# Shaping a minibinder against the toxin RelE

We start with a helical minibinder of 84 residues, which lays its second and third helices against our target, the bacterial addiction module toxin RelE.

The starting design: MLEELKEKAEEVKSYYEEMKDNEKYRNAYLEAYTLIIEAIEEIEKYLEEGADQYIIDTAYDSLIQELGVIEVIYEQFQEEKANQ

The target: MKRLVWSEDAETDLDAITNYIARDDVIAAIGMRDEIEGQIERLREFPLSGREGRVEGTRELVVTHTPFIVVYIMGDAVQIVRVLHGAQQWPPRA

Folding the sequences together gives this model.
Amino acid sequence: MKRLVWSEDAETDLDAITNYIARDDVIAAIGMRDEIEGQIERLREFPLSGREGRVEGTRELVVTHTPFIVVYIMGDAVQIVRVLHGAQQWPPRA
Amino acid sequence: MLEELKEKAEEVKSYYEEMKDNEKYRNAYLEAYTLIIEAIEEIEKYLEEGADQYIIDTAYDSLIQELGVIEVIYEQFQEEKANQ
Repeated sequence: MKRLVWSEDAETDLDAITNYIARDDVIAAIGMRDEIEGQIERLREFPLSGREGRVEGTRELVVTHTPFIVVYIMGDAVQIVRVLHGAQQWPPRA
Repeated sequence: MLEELKEKAEEVKSYYEEMKDNEKYRNAYLEAYTLIIEAIEEIEKYLEEGADQYIIDTAYDSLIQELGVIEVIYEQFQEEKANQ
């Protein structure tokens, strides 16, 4: 079972998502954060669960039941790179 | 397209019978299958409501992914079993 390593950008992404939802409903924000983290946890045992990512060397896990996508890298650990809304531009333009 | 994916969801039920006595693989399967059922329900809801195509496409991506996850789980189970 692999370790999960969260990048600073991914932590910032998840915090931003949580804070945005919490403006309207704190309980829903906590639930959404828990859902995203819970689905990411699967990657520890099944790191091939996501599809090949749009950025070379990355993979993408669709967070089922949400509009969010997790960008990650497989290696000795599973590195969580970003947590994006599926409508966001990815990769970012220069 | 949904009917074909629902048929696939029925087909992968047979994997459960092979994995149910292994706690790790049983639990992984049940988690993925729950997400499959939820994704199917969401697609049906979104189609009925006339949701934006982007939202519908995202729900289909989720369903396709979770069906693939069950295949990954099953393949890993078979590899572990073969190594015993």

At one end of the interface, the binder's Tyr25, Ala28 and Ile73 gather around RelE's Phe46. In the middle, the binder's Gln65 hydrogen-bonds to the backbone of target Val62, while its Asp61 and Glu66 form salt bridges with target Arg51 and Arg42. At the other end, binder Glu42 meets target His65, and binder Tyr54 rests on RelE's Gly86 and Ala87.

Every structure and outcome here is computed, and none has been confirmed by experiment. Each round mutates the best design so far, which we call the baseline.

## Round 1: K24Y

From what the model says, K24Y likely diminishes binding. The binder's Lys24, on the second helix, forms a salt bridge with target Glu45. Tyrosine offers a hydrogen bond instead and leans on target Phe46, but the binder's Tyr25 loses its own contact with that ring. The new packing may not repay those losses, and we keep lysine.

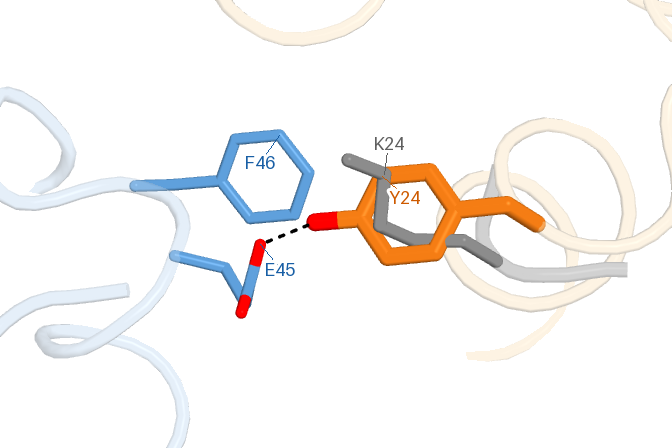
K24Y beside target Glu45 and Phe46, with the old side chain in gray, the new one in orange and target residues in blue. Each close-up shows one of several predicted models, with close polar atoms joined by dashes; the text follows the consensus of the predictions, so the two can differ.

## Round 2: S62K and Q76R

Versus the baseline, the S62K and Q76R variant is probably a far weaker binder. On the binder's third helix, Ser62 sits against target Thr64, while Gln76 hydrogen-bonds to target Glu45 and touches target Phe46. Both become long and positively charged. The model cannot place this variant reliably, so we have no new contacts to read, and we discard it.

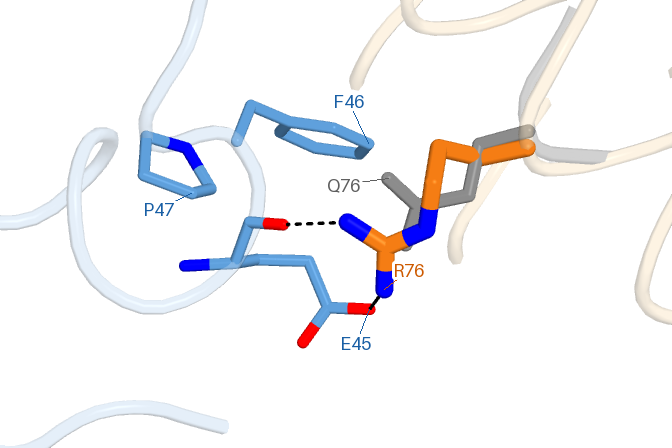
Q76R with target Glu45, Phe46 and Pro47.

## Round 3: E31W and V69W

The E31W and V69W variant should bind RelE less tightly than the baseline. The binder's Glu31 and Val69 both lie against target Arg42, and the valine also meets target Ser49. The tryptophans may be too bulky here, but with no trustworthy structure, that is a guess. The starting design stays.

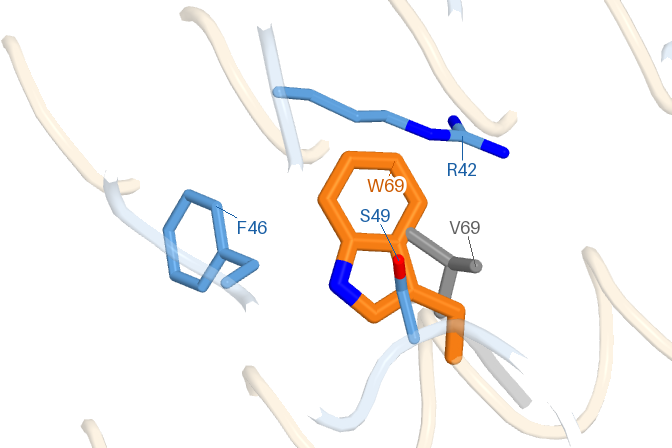
V69W with target Arg42, Phe46 and Ser49.

## Round 4: Y54F and G68Y

Y54F and G68Y leave us with a stronger predicted binder. On the third helix, Phe54 gives up the tyrosine's hydrogen bond to the backbone of target Ala87 and settles against RelE's Pro67, His85 and Ala87. Where glycine made no lasting contact, the binder's Tyr68 covers target Ser49, Gly50 and Arg51 and hydrogen-bonds to target Arg59.

Replacing glycine may also steady the helix. We cannot divide the credit, and both mutations go forward.

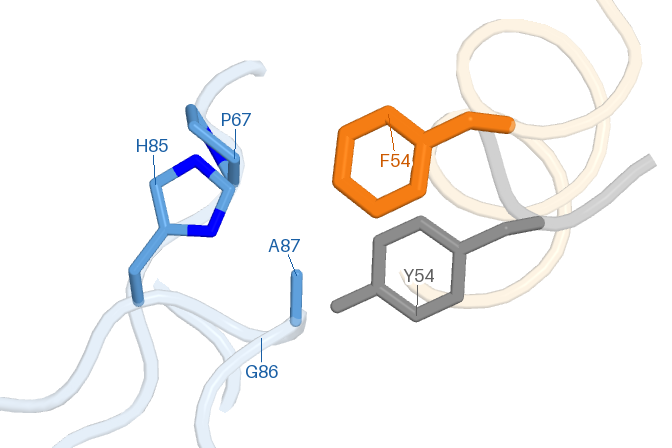
Y54F with target Pro67, His85, Gly86 and Ala87.

## Round 5: L35K

Think of L35K as a predicted upgrade to binding. Leu35, on the binder's second helix, rests on target Thr64. Lysine instead forms a salt bridge with RelE's Glu35 and lies against RelE's His65, with a backbone hydrogen bond there too. A flexible, charged side chain plausibly suits this polar surface better. Lys35 joins the baseline.

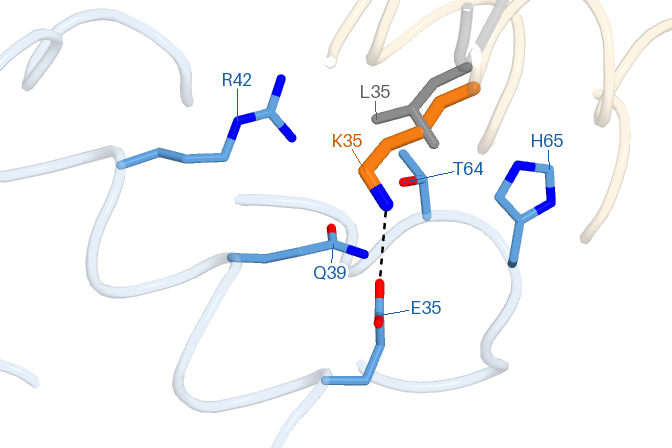
L35K with target Glu35, Gln39, Arg42, Thr64 and His65.

## Round 6: A39L

From what the model says, A39L likely has little effect on binding. The binder's Ala39, a turn along from Lys35, only grazes target His65. Leucine makes fuller contact, but Lys35 loses its salt bridge and backbone hydrogen bond. Perhaps gains and losses cancel. The baseline is unchanged.

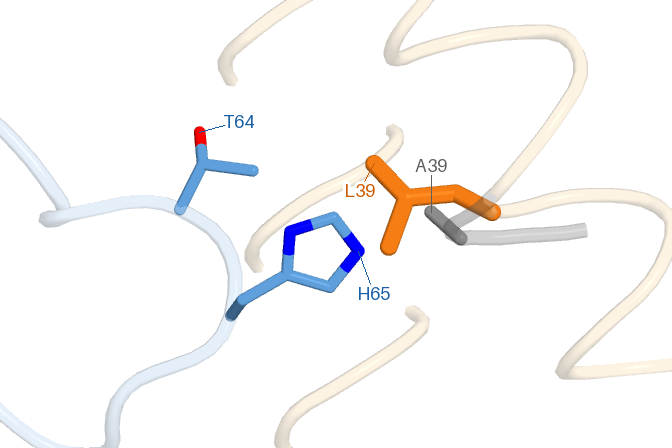
A39L beside target Thr64 and His65.

## Round 7: K24Y

Versus the current baseline, the K24Y variant is probably the weaker binder. Tyrosine again lies against target Glu45 and Phe46, and this time the binder's Gln76 also loses its hydrogen bond to that glutamate. Both attempts remove Lys24's salt bridge, which suggests that the charge pair matters. Lysine stays.

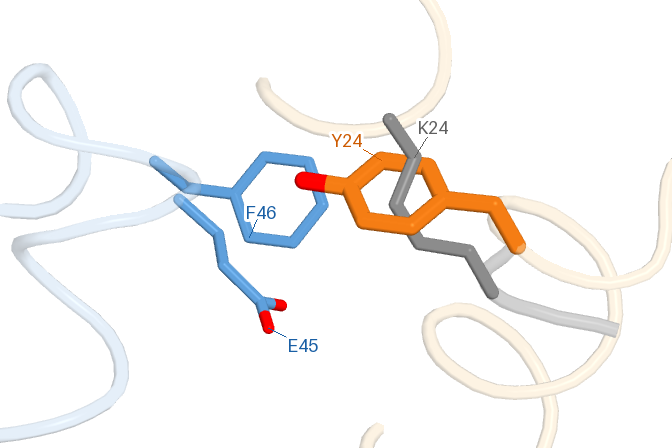
K24Y beside target Glu45 and Phe46.

## Round 8: A39V

The A39V variant should bind RelE more tightly than the baseline. Alanine grazes target His65, and valine only brushes that residue and target Thr64. Elsewhere, the binder's Lys35 gains packing with target Thr64, and its Val69 with target Arg42 and Ser49, while some backbone hydrogen bonds disappear. These contacts do not clearly explain the gain. We carry Val39 forward.

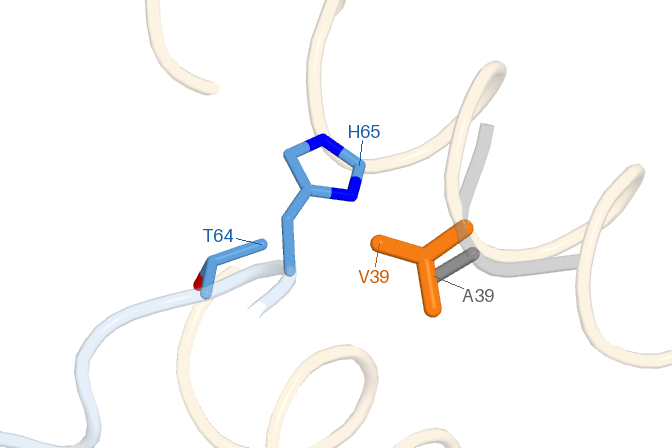
A39V beside target Thr64 and His65.

## Round 9: E38V

E38V leaves the design a far weaker binder in the prediction. Glu38, on the binder's second helix, hydrogen-bonds to target His65. Valine still touches the ring but has no polar group to offer it. The inference is that this histidine needs a hydrogen-bonding partner, and we keep glutamate.

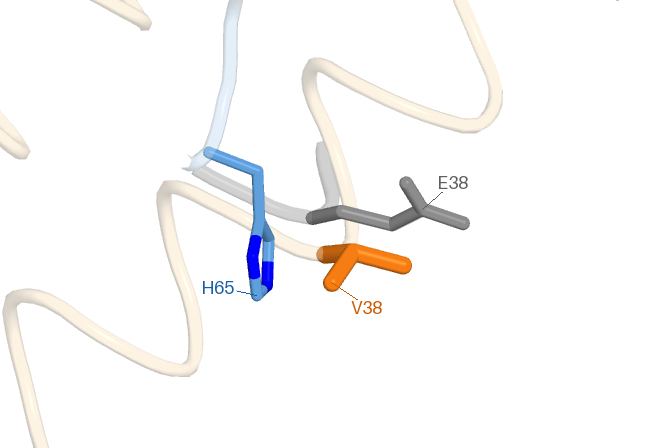
E38V beside target His65.

## Round 10: E31D and S62A

Think of E31D with S62A as an expected upgrade to binding. The binder's Glu31 hardly engages target Arg42, whereas the shorter Asp31 forms a salt bridge with it. On the third helix, Ala62 keeps serine's contact with target Thr64, and alanine generally favors a helix. Either change could be responsible, and both enter the baseline.

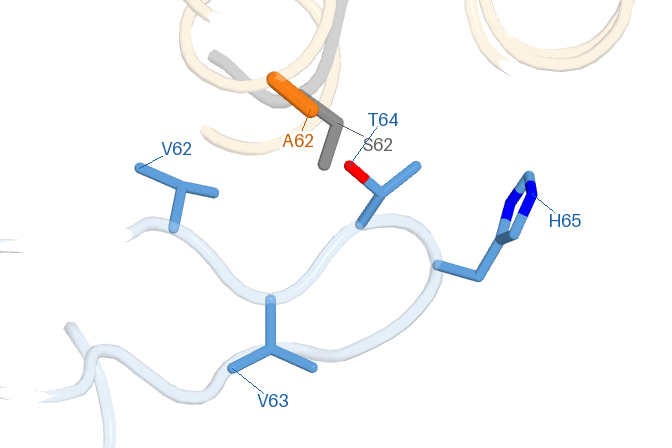
S62A with target Val62, Val63, Thr64 and His65.

## Round 11: F54M and Q65M

From what the model says, F54M with Q65M likely diminishes binding sharply. The binder's Phe54 lies across target His85, Gly86 and Ala87, while methionine merely skims the last of these. The binder's Met65 keeps glutamine's contacts with target Leu61 and Val62 and adds target Gly50 and Arg51, but loses the hydrogen bond to RelE's backbone. Both losses could matter, and we drop the pair.

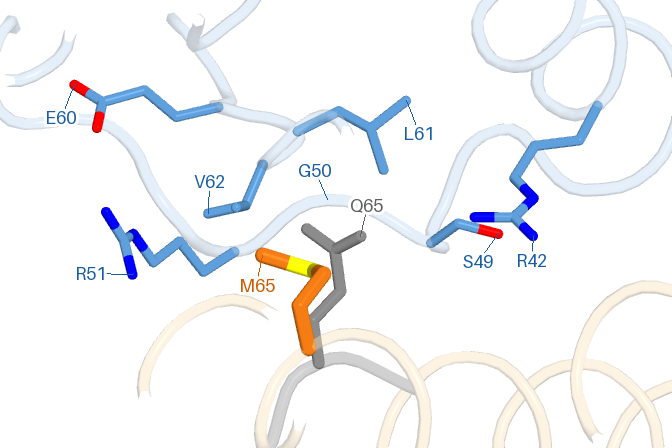
Q65M with target residues including Gly50, Arg51, Leu61 and Val62.

## Round 12: Q65L

Versus the baseline, the Q65L variant is probably much the weaker binder. Now the binder's Gln65 changes alone. Leucine fits against target Gly50, Leu61 and Val62, yet its side chain cannot hydrogen-bond to that valine's backbone as glutamine does. Covering a polar backbone group without giving it a partner is often costly, and may be so here. Glutamine stays.

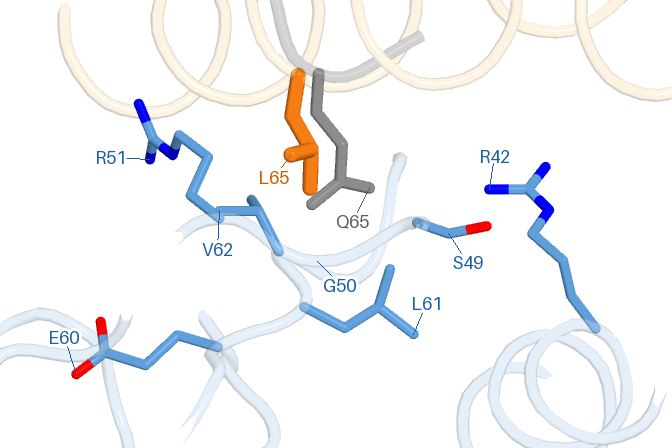
Q65L with target residues including Gly50, Leu61 and Val62.

## Round 13: E38K and E42A

The E38K and E42A variant should bind RelE far less tightly than the baseline. Both of these binder glutamates hydrogen-bond to target His65. Lysine scarcely meets it, and alanine makes no sustained contact with RelE. We cannot separate the effects, but the result agrees with E38V in suggesting that the histidine favors acidic partners. We keep both glutamates.

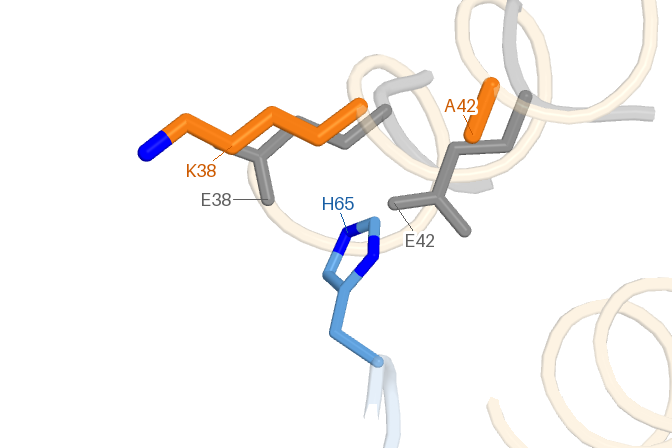
E38K and E42A beside target His65.

## Round 14: Q65I

Q65I leaves us with a far weaker predicted binder. The model finds no dependable placement, so we cannot say what isoleucine touches. Like methionine and leucine, though, it lacks the amide that bonds to the backbone of target Val62, and that is a plausible common cause. The baseline holds.

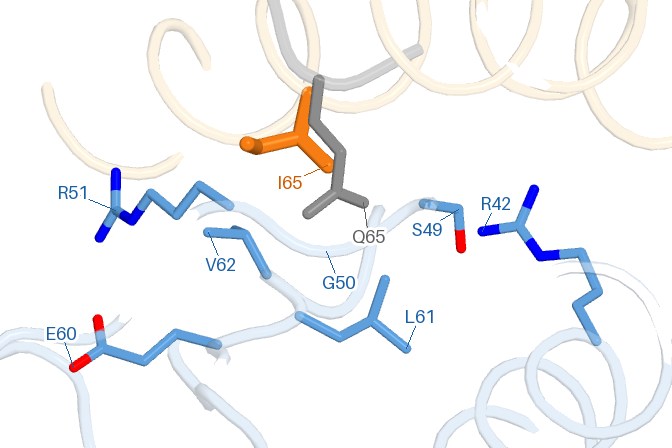
Q65I with target residues including Ser49, Leu61 and Val62.

## Round 15: K35D and V39I

Think of K35D with V39I as roughly neutral for predicted binding. By now the binder's Lys35 rests on target Gln39 and Thr64, near the like charge of target Arg42. Aspartate removes that repulsion and hydrogen-bonds to target Thr64 and His65, and isoleucine contacts both more fully than valine does.

However, the binder's Asp31 loses its salt bridge, and its Glu66 loses a hydrogen bond to target Thr64. The trade appears even, and we adopt neither mutation.

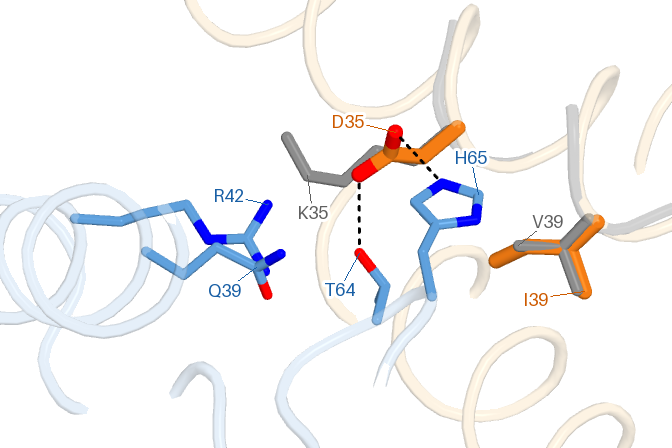
K35D and V39I with target Gln39, Arg42, Thr64 and His65.

## Round 16: E42N and F54V

From what the model says, E42N with F54V likely diminishes binding. The binder's Asn42 only brushes target His65, where glutamate made a hydrogen bond. Its Val54 loses the ring's hold on target His85 through Ala87. Both replacements may simply be too short, and we leave them behind.

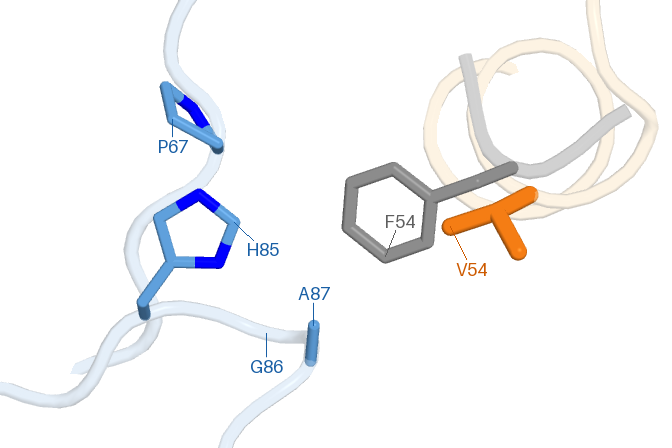
F54V with target Pro67, His85, Gly86 and Ala87.

## Round 17: V39L and F54E

Versus the baseline, the V39L and F54E variant is probably the weaker binder. The binder's Leu39 rests on target Thr64, which valine only brushed, but its Glu54 keeps just a faint contact with target Ala87. Losing the ring is a reasonable suspect, though phenylalanine is never replaced on its own. Neither mutation is kept.

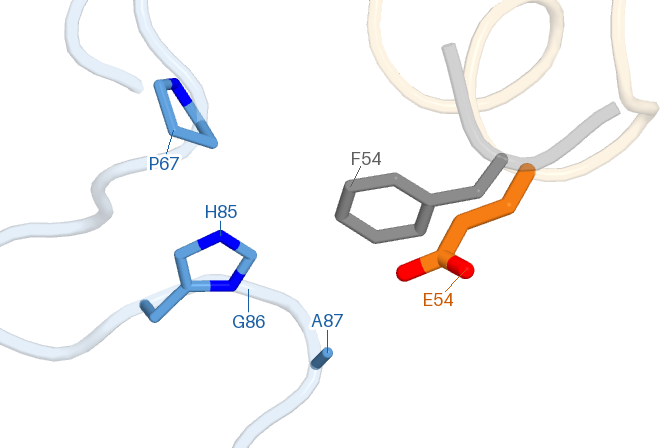
F54E with target Pro67, His85, Gly86 and Ala87.

## Round 18: D31Q and V72I

The D31Q and V72I variant should bind RelE less tightly than the baseline. The binder's neutral Gln31 cannot keep aspartate's salt bridge with target Arg42. On the third helix, Val72 touches target Phe46 and Leu48, while isoleucine keeps only the leucine contact. Either loss could explain the result, and the baseline stands.

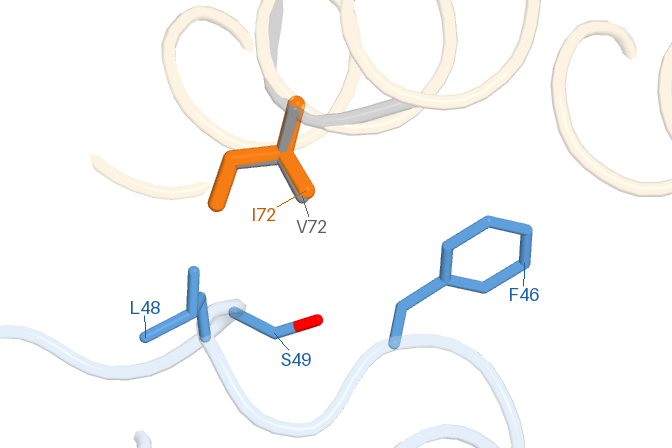
V72I with target Phe46, Leu48 and Ser49.

## Round 19: Y68V

Y68V leaves the design a weaker binder, by the model's estimate. The binder's Tyr68 now lies against target Ser49, and valine makes no consistent contact with RelE. Glycine made none either, so this position seems to need a side chain with reach. We keep tyrosine.

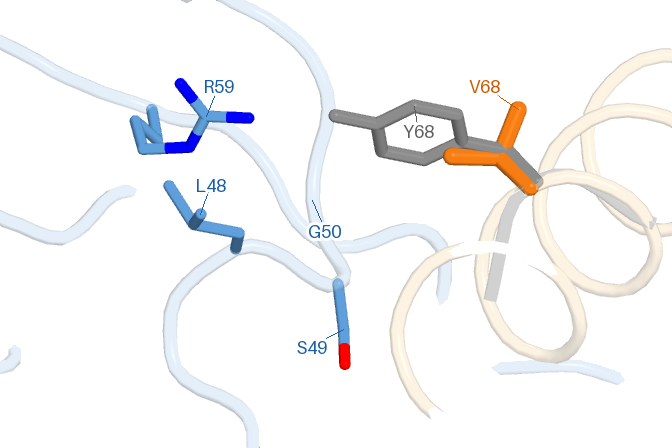
Y68V with target Leu48, Ser49, Gly50 and Arg59.

## The design with E31D, L35K, A39V, Y54F, S62A and G68Y

Our best design is the one from round 10. It is predicted to bind far better than the start, and the model is confident of its interface.

Its sequence: MLEELKEKAEEVKSYYEEMKDNEKYRNAYLDAYTKIIEVIEEIEKYLEEGADQFIIDTAYDALIQELYVIEVIYEQFQEEKANQ

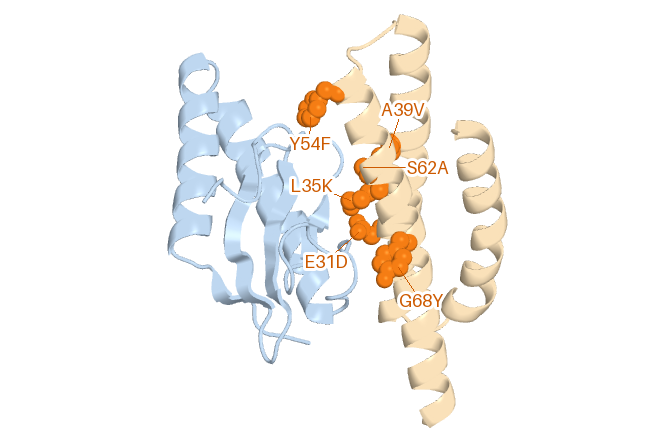
The whole final complex, with RelE in pale blue, the binder in pale orange and the side chains that differ from the start as orange spheres.

So what does RelE want from a binder? The predictions most clearly favor well-placed hydrogen bonds: glutamine at binder position 65 for the backbone of target Val62, and glutamate at binder position 38 for target His65, probably helped by the binder's Glu42. They also favor complementary charges, with binder Lys24 facing target Glu45 and, less certainly, binder Asp31 facing target Arg42. The binder's Asp61 and Glu66 salt bridges, and its Tyr25, Ala28 and Ile73 around target Phe46, remain in the final interface but are untested.

Around these, the predictions favor aromatic reach, with binder Tyr68 at target Ser49 and, on the evidence of paired mutations, binder Phe54 at target His85 through Ala87. They prefer valine to alanine at binder position 39, and lysine to leucine at 35, where aspartate is also tolerated alongside Ile39. A small residue appears to suit binder position 62.

What they advise against, above all, is trading a hydrogen bond or salt bridge for packing at binder positions 24, 38 and 65. They also disfavor shrinking those aromatic side chains until they no longer reach RelE.